# Reviewing a minibinder against a Subtercola chromo domain-containing protein

Target sequence: MMKVELKDTGPYVDIRPLPDYRARFWTRPPASSVSQREMSAYRYLEWQLTGVRDVREAQAWVDERSDEYEECTLYASAPVDETIIWLRVSGWDPNRAMWDSRESFES

Starting binder, 73 residues: GVKLFIIKDSNGKPIKVTFDELSAAMPDIPKATLEREVDKAEKKMKKLGKDRELVEVKDPNGYVWPFKVELLN

Predicted structure:
């Protein structure tokens, strides 16, 4: 549930220029038989989007292509010091939800 | 040791599979390529003392296939 608050003051922040975006389009290979359909692995194609004016433009580009895929995940990326961070801004990343190092697989 | 691999099934649920099942689930990756990538991950995991590691393998068509390697002992 989204919560909305009007803020009267906030901390000092360093506002940075436009981020780049990364889009991952997830799909599975077609099943060749009924017995194989249960064992499909996810794979992705990744695109980098540069020169994007805001997240709405990036999302529109993703939405135009999303019907061809099972999941689409959009990230904003920016340099922070000497590394690059990625912030997920839309969609779901199957790897993150399923691959937590503390996740226990119970049979 | 014994290795198992973690992938997502058709319902998006994590499942543990053998190497042969992993290879069958990733038909666009040559089996020998998958063997080499798993061996590299296993060596790195043993040096770092990790029992689980995310591995991503690129196929010839540009797709990236993520899975986890789990070392059992």
């Amino acid at each position: 549930m989204m919560k909305v608050e009007l803020k009267d003051t906030g901390p000092y922040v360093d506002i940075r220029p436009l981020p780049d975006y990364r889009a991952r389009f997830w799909t599975r290979p077609p099943a060749s038989s009924v017995s194989q359909r249960e064992m499909s692995a996810y794979r992705y194609l990744e695109w980098q989007l540069t020169g994007v004016r805001d997240v709405r433009e990036a999302q529109a580009w993703v939405d135009e292509r999303s019907d061809e895929y099972e999941e689409c995940t959009l990230y904003a990326s920016a340099p922070v010091d000497e590394t690059i961070i990625w912030l997920r801004v839309s969609g779901w990343d199957p790897n993150r939800a399923m691959w937590d190092s503390r996740e226990s697989f119970e049979s | 040791g014994v290795k198992l691999f973690i992938i997502k099934d058709s319902n998006g649920k994590p499942i543990k599979v053998t190497f042969d099942e992993l290879s069958a689930a990733m038909p666009d990756i040559p089996k020998a390529t998958l063997e080499r990538e798993v061996d590299k991950a296993e060596k790195k995991m043993k040096k770092l003392g990790k029992d689980r590691e995310l591995v991503e393998v690129k196929d010839p068509n540009g797709y990236v296939w993520p899975f986890k390697v789990e070392l059992l002992n």

The site centred on a target strand carrying R43, Y44 and L45, flanked by a loop around M39 and a helical patch around M98 and W99. The binder's fourth strand lay alongside it, with V64 hydrogen-bonded to target Y44 through their backbones. Every structure and binding outcome here was computed, not measured. Each candidate was made by mutating the running best and was compared with it.

## Candidate 1: K8V, Y63F

K8V replaced a first-strand lysine lying against target Y42, P94, M98 and W99. Y63F removed the hydroxyl from a fourth-strand ring touching target T27, R43, Y44 and L45. Predicted affinity rose, and this became the running best.

V8 met target Y42, N95 and M98, while F63 kept the tyrosine's partners and added target Y69. Binder A25 also gained a backbone hydrogen bond to target A41. Valine may suit this largely nonpolar patch better than a charged lysine, though neither mutation was tested alone.

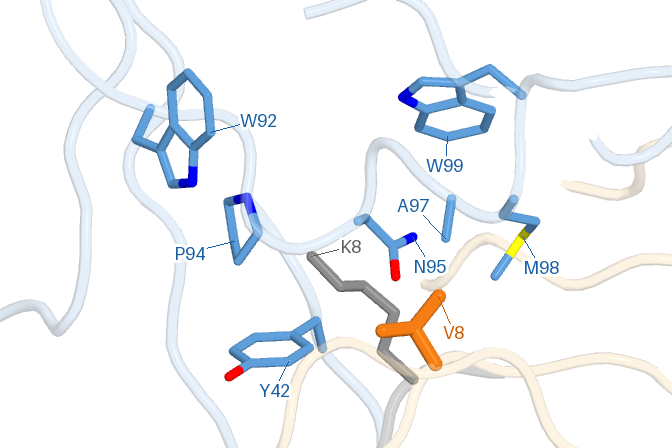
K8V near target Y42, N95 and M98, with the old side chain gray, the new one orange and target residues blue. The close-ups each come from a single predicted structure, whose polar contacts are dashed; some don't hold up in repeat predictions, and the text doesn't count them.

## Candidate 2: P14L, F63L, V64I, P66S

P14L changed a second-strand proline touching target A97. On strand 4, F63L replaced the ring, V64I enlarged the residue paired with target Y44, and P66S replaced a proline among target W26, Y44, M98 and W99. The candidate ranked far lower.

L14 moved to target M98, and L63 retained only target R43 and L45. I64 kept the pairing, and S66 hydrogen-bonded to target N95. Binder R52 came near target R102, a possible repulsion, but no single cause stood out.

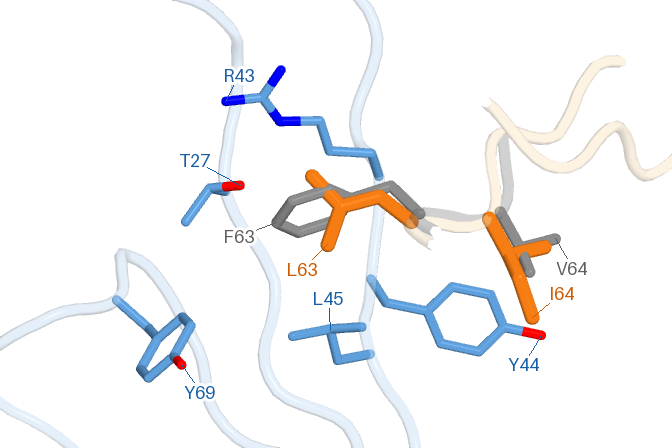
F63L and V64I beside target R43, Y44 and L45.

## Candidate 3: F63D, W65Y

F63D put an acid in place of the broadly contacting ring, and W65Y shrank a fourth-strand aromatic resting against target P29, A41 and R43. Predicted affinity was about unchanged, so the running best stayed.

D63 touched only target R43. Y65 kept the tryptophan's partners, added target Y42 and hydrogen-bonded to target R43. Either these gains offset the lost ring, or that ring mattered less than its contacts suggested.

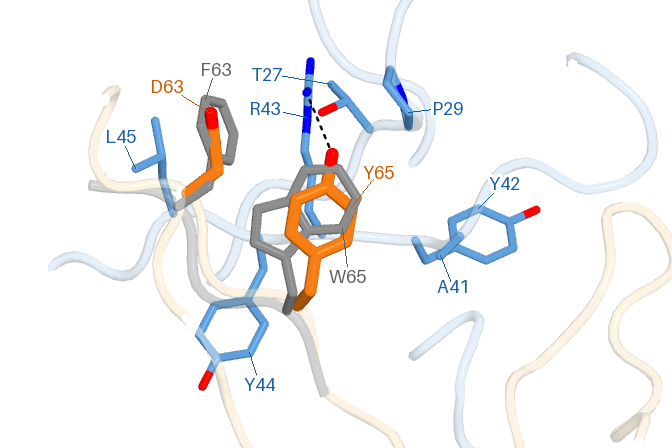
W65Y and F63D around target P29, A41, Y42 and R43.

## Candidate 4: P14V, L54I, F63A, F67W

P14V altered the contact with target A97, and L54I reshaped a third-strand side chain against target W99. F63A removed the ring near target L45, while F67W enlarged a fourth-strand residue grazing target M98. Predicted affinity fell sharply.

No reliable binding arrangement emerged, so there were no new contacts to explain the loss.

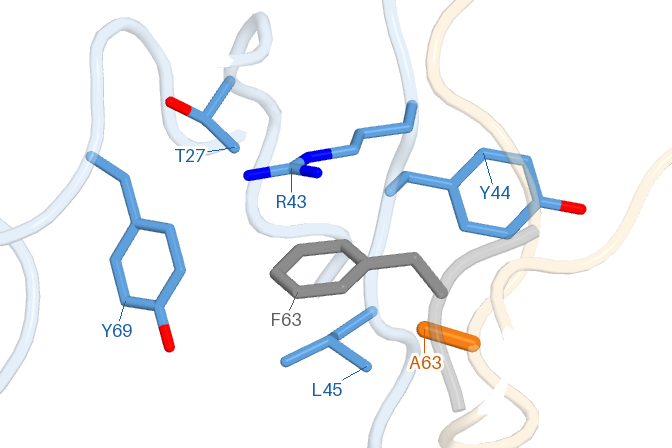
F63A overlaid on the running best's pose, near target T27, R43, Y44, L45 and Y69.

## Candidate 5: V8L, A24N, N61M, V64Y

V8L lengthened the side chain against target Y42, N95 and M98, and V64Y placed a ring beside target Y44. A24N in helix 1 and N61M in a loop changed residues that only brushed target Q36 and L45, respectively. Together they were predicted to impair binding.

L8 exchanged target Y42 for P94, Y64 preserved the backbone pairing, and the other two stayed peripheral. Leucine may have fitted this patch less well than the shorter valine.

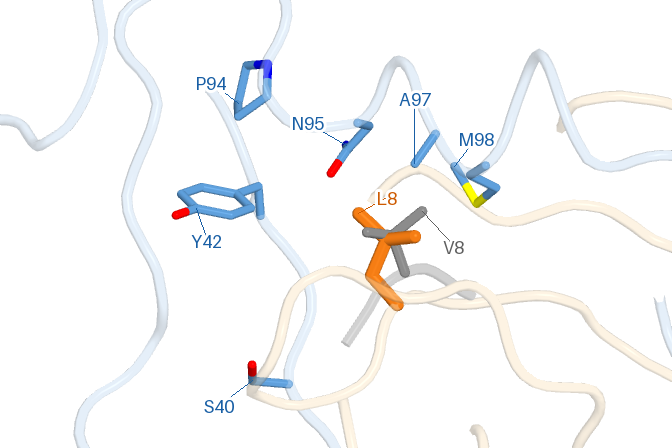
V8L among target Y42, P94, N95 and M98.

## Candidate 6: G12P, R52Q, G62A, K68S

G12P on strand 2, R52Q on strand 3 and G62A on strand 4 changed residues at the fringes of target A97, E103 and Y44/L45, respectively. K68S shortened a fourth-strand lysine that lay against target M98 and hydrogen-bonded to its backbone. This candidate ranked much lower.

Its placement on the target was uncertain. Serine lacks lysine's reach, and replacing glycines can strain a fold, so either might have contributed.

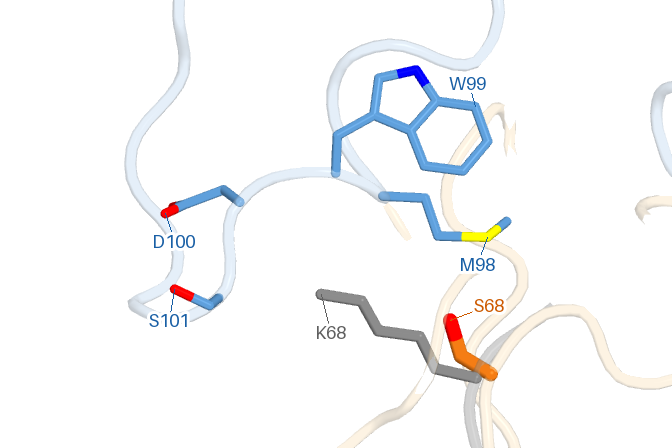
K68S overlaid on the running best's pose, beside target M98, W99, D100 and S101.

## Candidate 7: M26Y, L54I, F63L, P66I

M26Y changed a loop residue against target A41, and L54I changed one against target W99. F63L and P66I replaced the fourth-strand rings on either side of the pairing with target Y44. Predicted affinity dropped steeply.

The binder shifted. Y26 hydrogen-bonded to the backbone of target M39, but I54 had no consistent partner, and L63 and I66 touched less than their predecessors. Binder A25 lost its bond to target A41, and binder D28 its salt bridge to target R43. The new position apparently cost more than it offered.

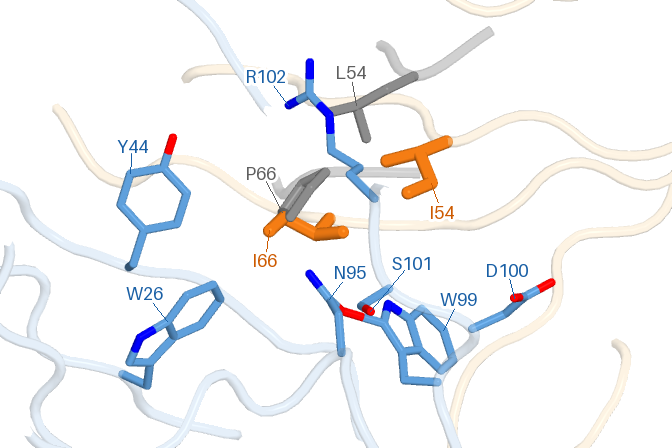
P66I and L54I near target W26, Y44 and W99.

## Candidate 8: A25K, F67I

A25K lengthened the helix 1 residue whose backbone bonded to target A41, and F67I replaced the ring at the edge of target M98. The pair ranked lower.

K25 lay against target M39 without that backbone bond, while I67 remained marginal. A new salt bridge from binder D59 to target R43 did not make up the difference. A long side chain may be awkward where the helix approaches the target loop.

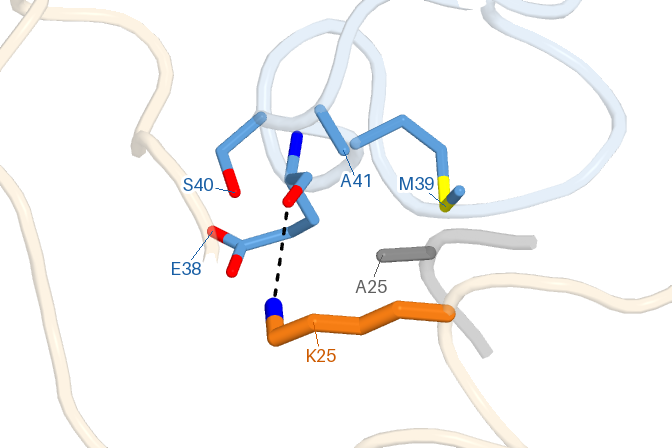
A25K beside target M39, S40 and A41.

## Candidate 9: P14H, P66R

P14H changed the proline beside target A97, and P66R introduced a positive charge among target W26, Y44, M98 and W99. The mutations were predicted to impair binding severely.

H14 touched target M98 and R102. R66 gave up the proline's partners for target N95 and approached target R24. Arginine was probably too long for this spot, and the neighbouring positive charge may have repelled it.

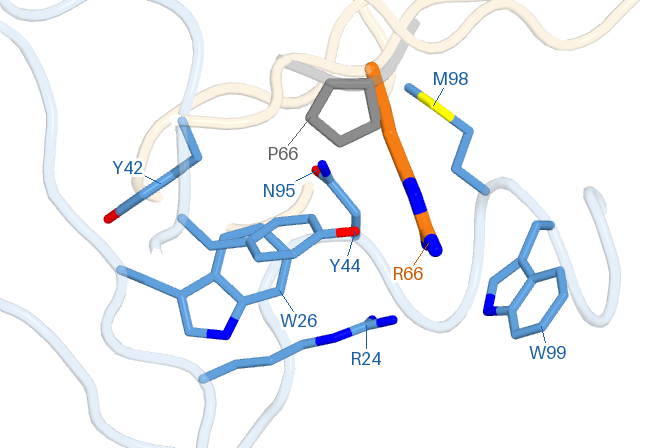
P66R among target R24, W26, Y44 and N95.

## Candidate 10: P27L, F63N, P66W, K68V

P27L altered a loop contact with target P29. On strand 4, F63N replaced the ring near target L45, P66W added bulk beside target W26 and Y44, and K68V removed the amine bonded to target M98. Predicted affinity fell a long way.

The prediction settled on no dependable pose. Crowding by W66 was one plausible cause among several.

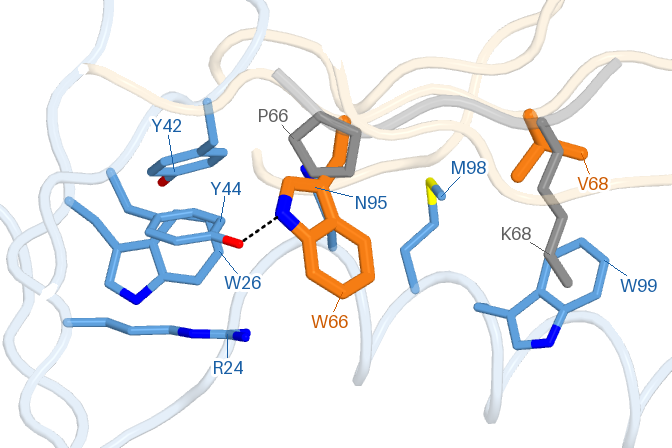
P66W and K68V near target W26, Y44, M98 and W99.

## Candidate 11: D9E, E56L

D9E lengthened a first-strand acid lightly touching target E38 and Y42. E56L replaced a third-strand acid hydrogen-bonded to target Y44. The candidate ranked far below the running best.

The complex could not be modelled with confidence. Leucine cannot make the glutamate's hydrogen bond, which made E56L the likelier cause, although it was not isolated.

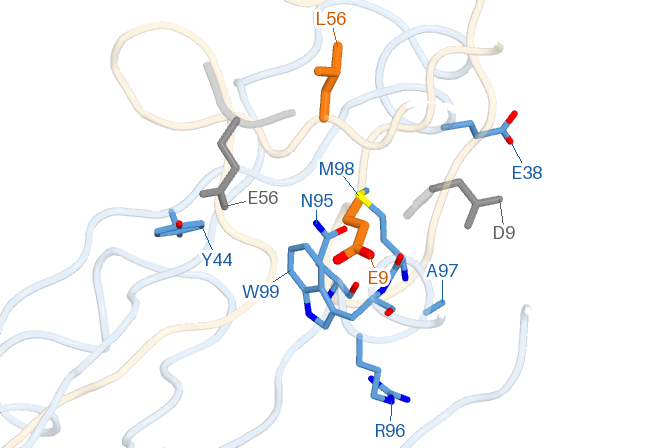
E56L and D9E overlaid on the running best's pose, near target E38, Y44 and N95.

## Candidate 12: S10D, A25F, M26W, P27L

S10D added an acid to a loop skimming target R28, E38 and Y42. A25F, M26W and P27L enlarged the end of helix 1 and the following loop, where A25 and M26 met target A41 and P27 met target P29. Predicted affinity declined greatly.

D10 formed a salt bridge with target R28 but also sat near the like-charged target E38. F25 traded the backbone bond for contact with target M39, W26 stayed against target A41, and L27 disengaged. The binder shifted, perhaps to accommodate the added bulk.

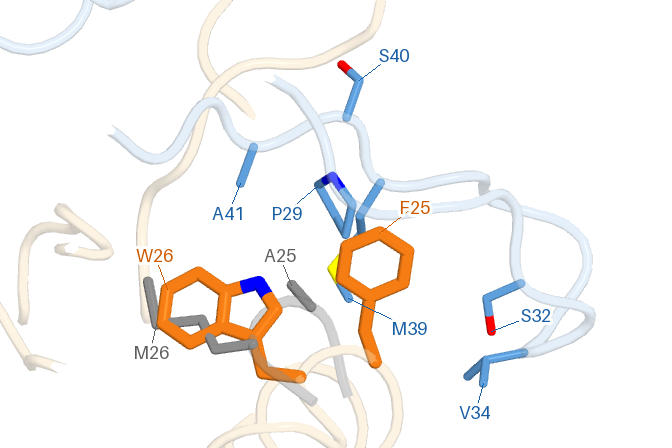
A25F and M26W beside target M39, S40 and A41.

## Candidate 13: A25P, D28S, L54V, F67L

A25P changed the residue backbone-bonded to target A41, and D28S removed the loop acid paired with target R43. L54V and F67L trimmed side chains against target W99 and just reaching target M98. A large loss of binding was predicted.

No trustworthy pose was found. Proline can distort a helix and serine cannot form a salt bridge, giving two possible explanations.

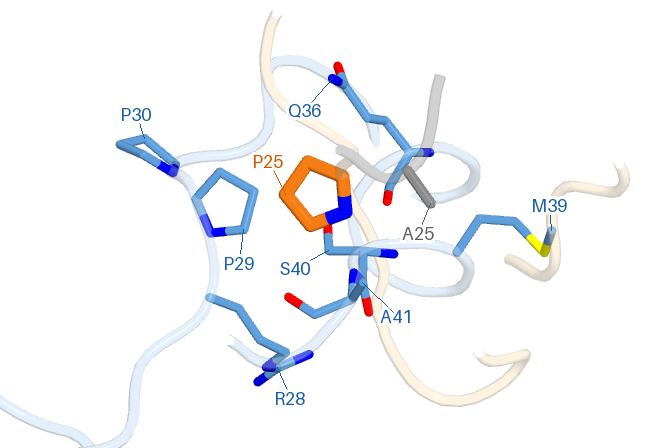
A25P overlaid on the running best's pose, near target M39, S40 and A41.

## Candidate 14: A25H, P66T

A25H put a ring on the helix residue bonded to target A41. P66T introduced a branched hydroxyl side chain among target W26, Y44, M98 and W99. Predicted affinity fell.

H25 kept its backbone bond and added a hydrogen bond to the backbone of target M39. T66 hydrogen-bonded to target N95 and still touched target Y44, but lost the proline's other partners. With gains and losses mixed, the contacts did not clearly explain the decline.

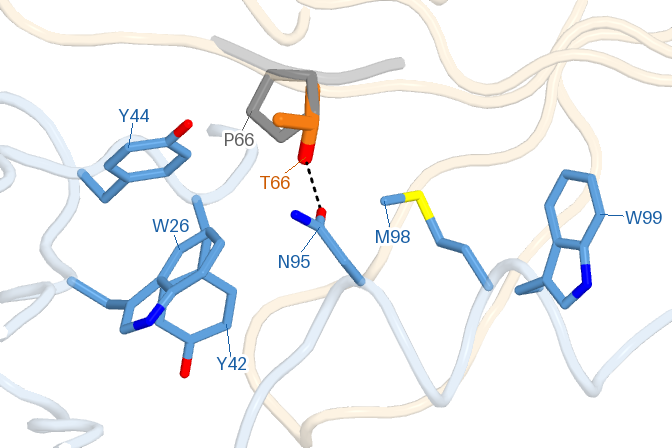
P66T among target W26, Y44, N95, M98 and W99.

## Candidate 15: D9E, G12M, F67I, K68Q

D9E extended the acid near target E38 and Y42, and G12M added a side chain near target A97. F67I and K68Q changed the residues that respectively grazed and hydrogen-bonded to target M98. This combination ranked lower.

M12 reached target W26, Y42, E71, W92 and P94, while E9 stayed peripheral. I67 lost consistent contact, and Q68 no longer made the hydrogen bond. Losing the lysine's interaction or the glycine's flexibility may have outweighed the new packing.

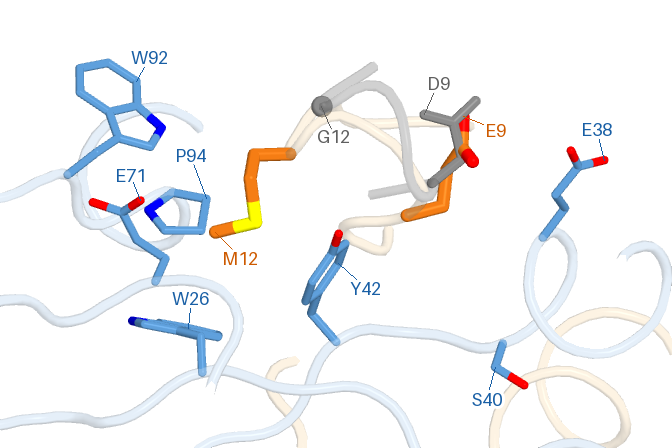
G12M and D9E near target W26, E38, Y42, W92 and P94.

## Candidate 16: I7A, S10K, V64I, P66S

I7A trimmed a first-strand residue brushing target A41 and M98, and S10K placed a positive charge near target R28, E38 and Y42. V64I and P66S changed the residue paired with target Y44 and the proline among target W26, Y44, M98 and W99. The mutations were predicted to improve binding, and all four entered the running best.

K10 formed a salt bridge with target E38 and a backbone hydrogen bond to target R28. A7 stayed marginal, and I64 kept its pairing. S66 hydrogen-bonded to target N95 and, unlike proline, offered a backbone NH. New backbone bonds joined it to target Y42 and binder V8 to target S40, although binder A25 lost its bond to target A41.

Extended strand pairing and complementary charge probably helped. Candidate 2 had also carried V64I and P66S, so their value evidently depended on the accompanying mutations.

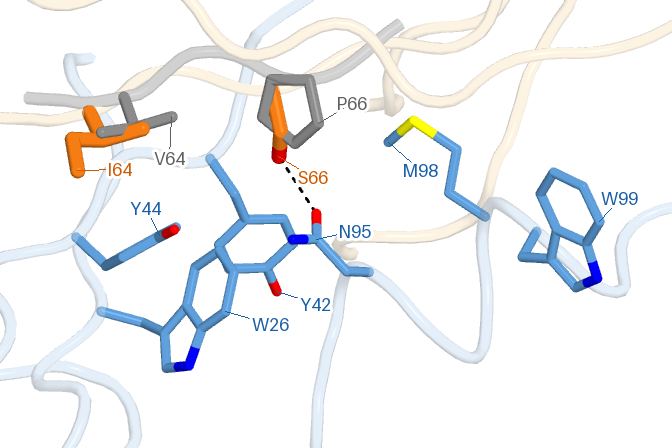
P66S and V64I beside target Y42, Y44 and N95.

## Candidate 17: E21D, W65R, S66L, L72I

E21D shortened a helix 1 acid that hydrogen-bonded to target S35, formed a salt bridge with target R37 and touched target M39. W65R replaced the ring against target P29, A41 and R43, and S66L replaced the serine bonded to target Y42 and N95. L72I changed a fourth-strand residue with no regular target partner. Predicted affinity plunged.

The binding mode was unresolved. Shorter reach at binder position 21, repulsion between binder R65 and target R43, or the missing serine hydroxyl could each have contributed.

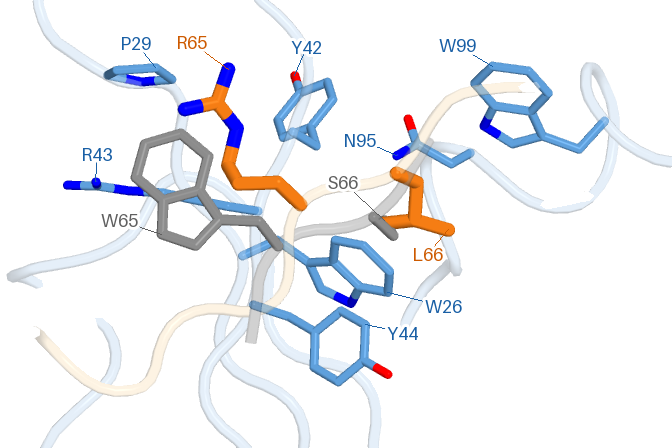
S66L and W65R near target P29, Y42, R43 and N95.

## Candidate 18: K10F, I64L, F67L, K68W

K10F replaced the lysine paired with target E38, and I64L reshaped the side chain against target Y44. F67L changed the ring skimming target M98, while K68W replaced a lysine now hydrogen-bonded to target M98 and S101. The candidate ranked much lower.

F10 made only glancing contacts, and W68 leaned against target W99 without the hydrogen bonds. L64 kept its pairing, and L67 drifted out of contact. The aromatic rings apparently could not replace the lysines' polar interactions.

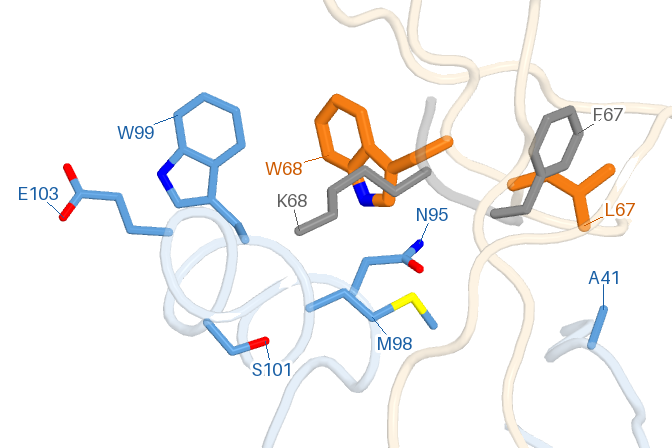
K68W and F67L near target M98, W99 and S101.

## Candidate 19: E21P, D28S, I64L, E70S

E21P and D28S removed the acids paired with target R37 and R43. I64L changed the contact with target Y44, and E70S shortened a fourth-strand residue at the margin of target S101 and E103. Binding was predicted to weaken drastically.

No convincing complex was obtained. Losing both salt bridges while putting proline into a helix was a plausible reason.

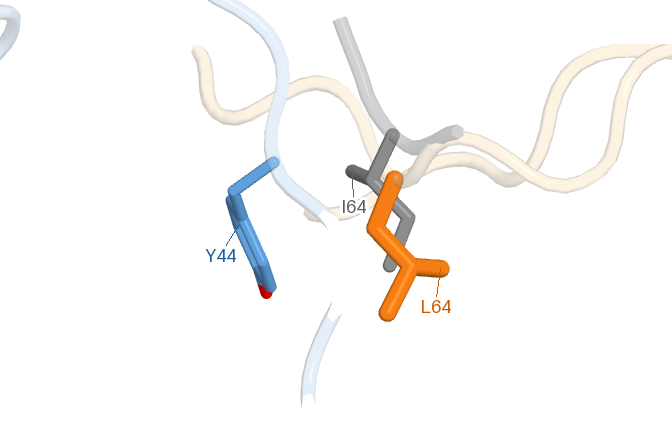
I64L beside target Y44.

## The resulting design

Candidate 16 was the best overall. It carried I7A, K8V, S10K, Y63F, V64I and P66S, ranked far higher than the start, and had a confidently predicted interface.

Final binder sequence: GVKLFIAVDKNGKPIKVTFDELSAAMPDIPKATLEREVDKAEKKMKKLGKDRELVEVKDPNGFIWSFKVELLN

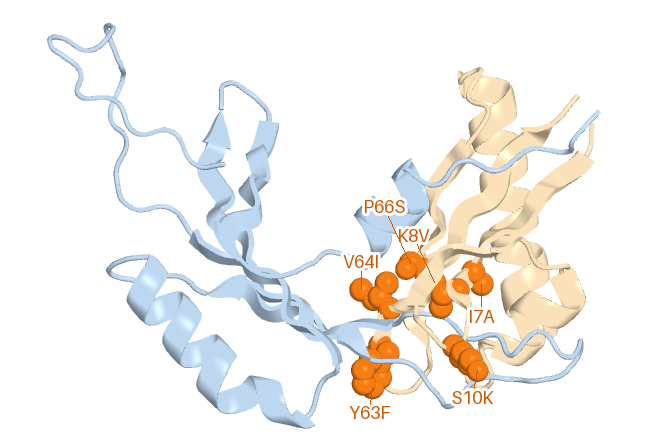
The final complex, with the target pale blue, the binder pale orange and side chains that differ from the start as orange spheres.

## What this target wants from a binder

The predictions favored backbone pairing along target S40 to Y44, supplied by binder V8, S66 and I64. Compact valine suited binder position 8, and a small hydroxyl side chain at 66 could reach target N95 while its backbone paired with target Y42. That serine helped only as part of one combination.

Around this core, the favored design placed binder I15, V17 and A25 against target M39, and binder I6 and L54 against the target's M98/W99 patch. Binder F63 and W65 covered the surface around target R43, although aspartate at 63 was tolerated alongside tyrosine at 65.

The predictions also favored matched polar partners: binder K10 with target E38, binder E21 with target R37, and binder D28 with target R43. Binder E56 hydrogen-bonded to target Y44 and N95, and binder K68 to target M98 and S101.

Candidates ranked lower when they removed these polar groups, replaced binder A25 with anything larger, or put bulky or positive residues at binder position 66. Extra hydrophobic contact was no guarantee of higher predicted affinity. Because every mutation came with others, these preferences were inferred from combinations.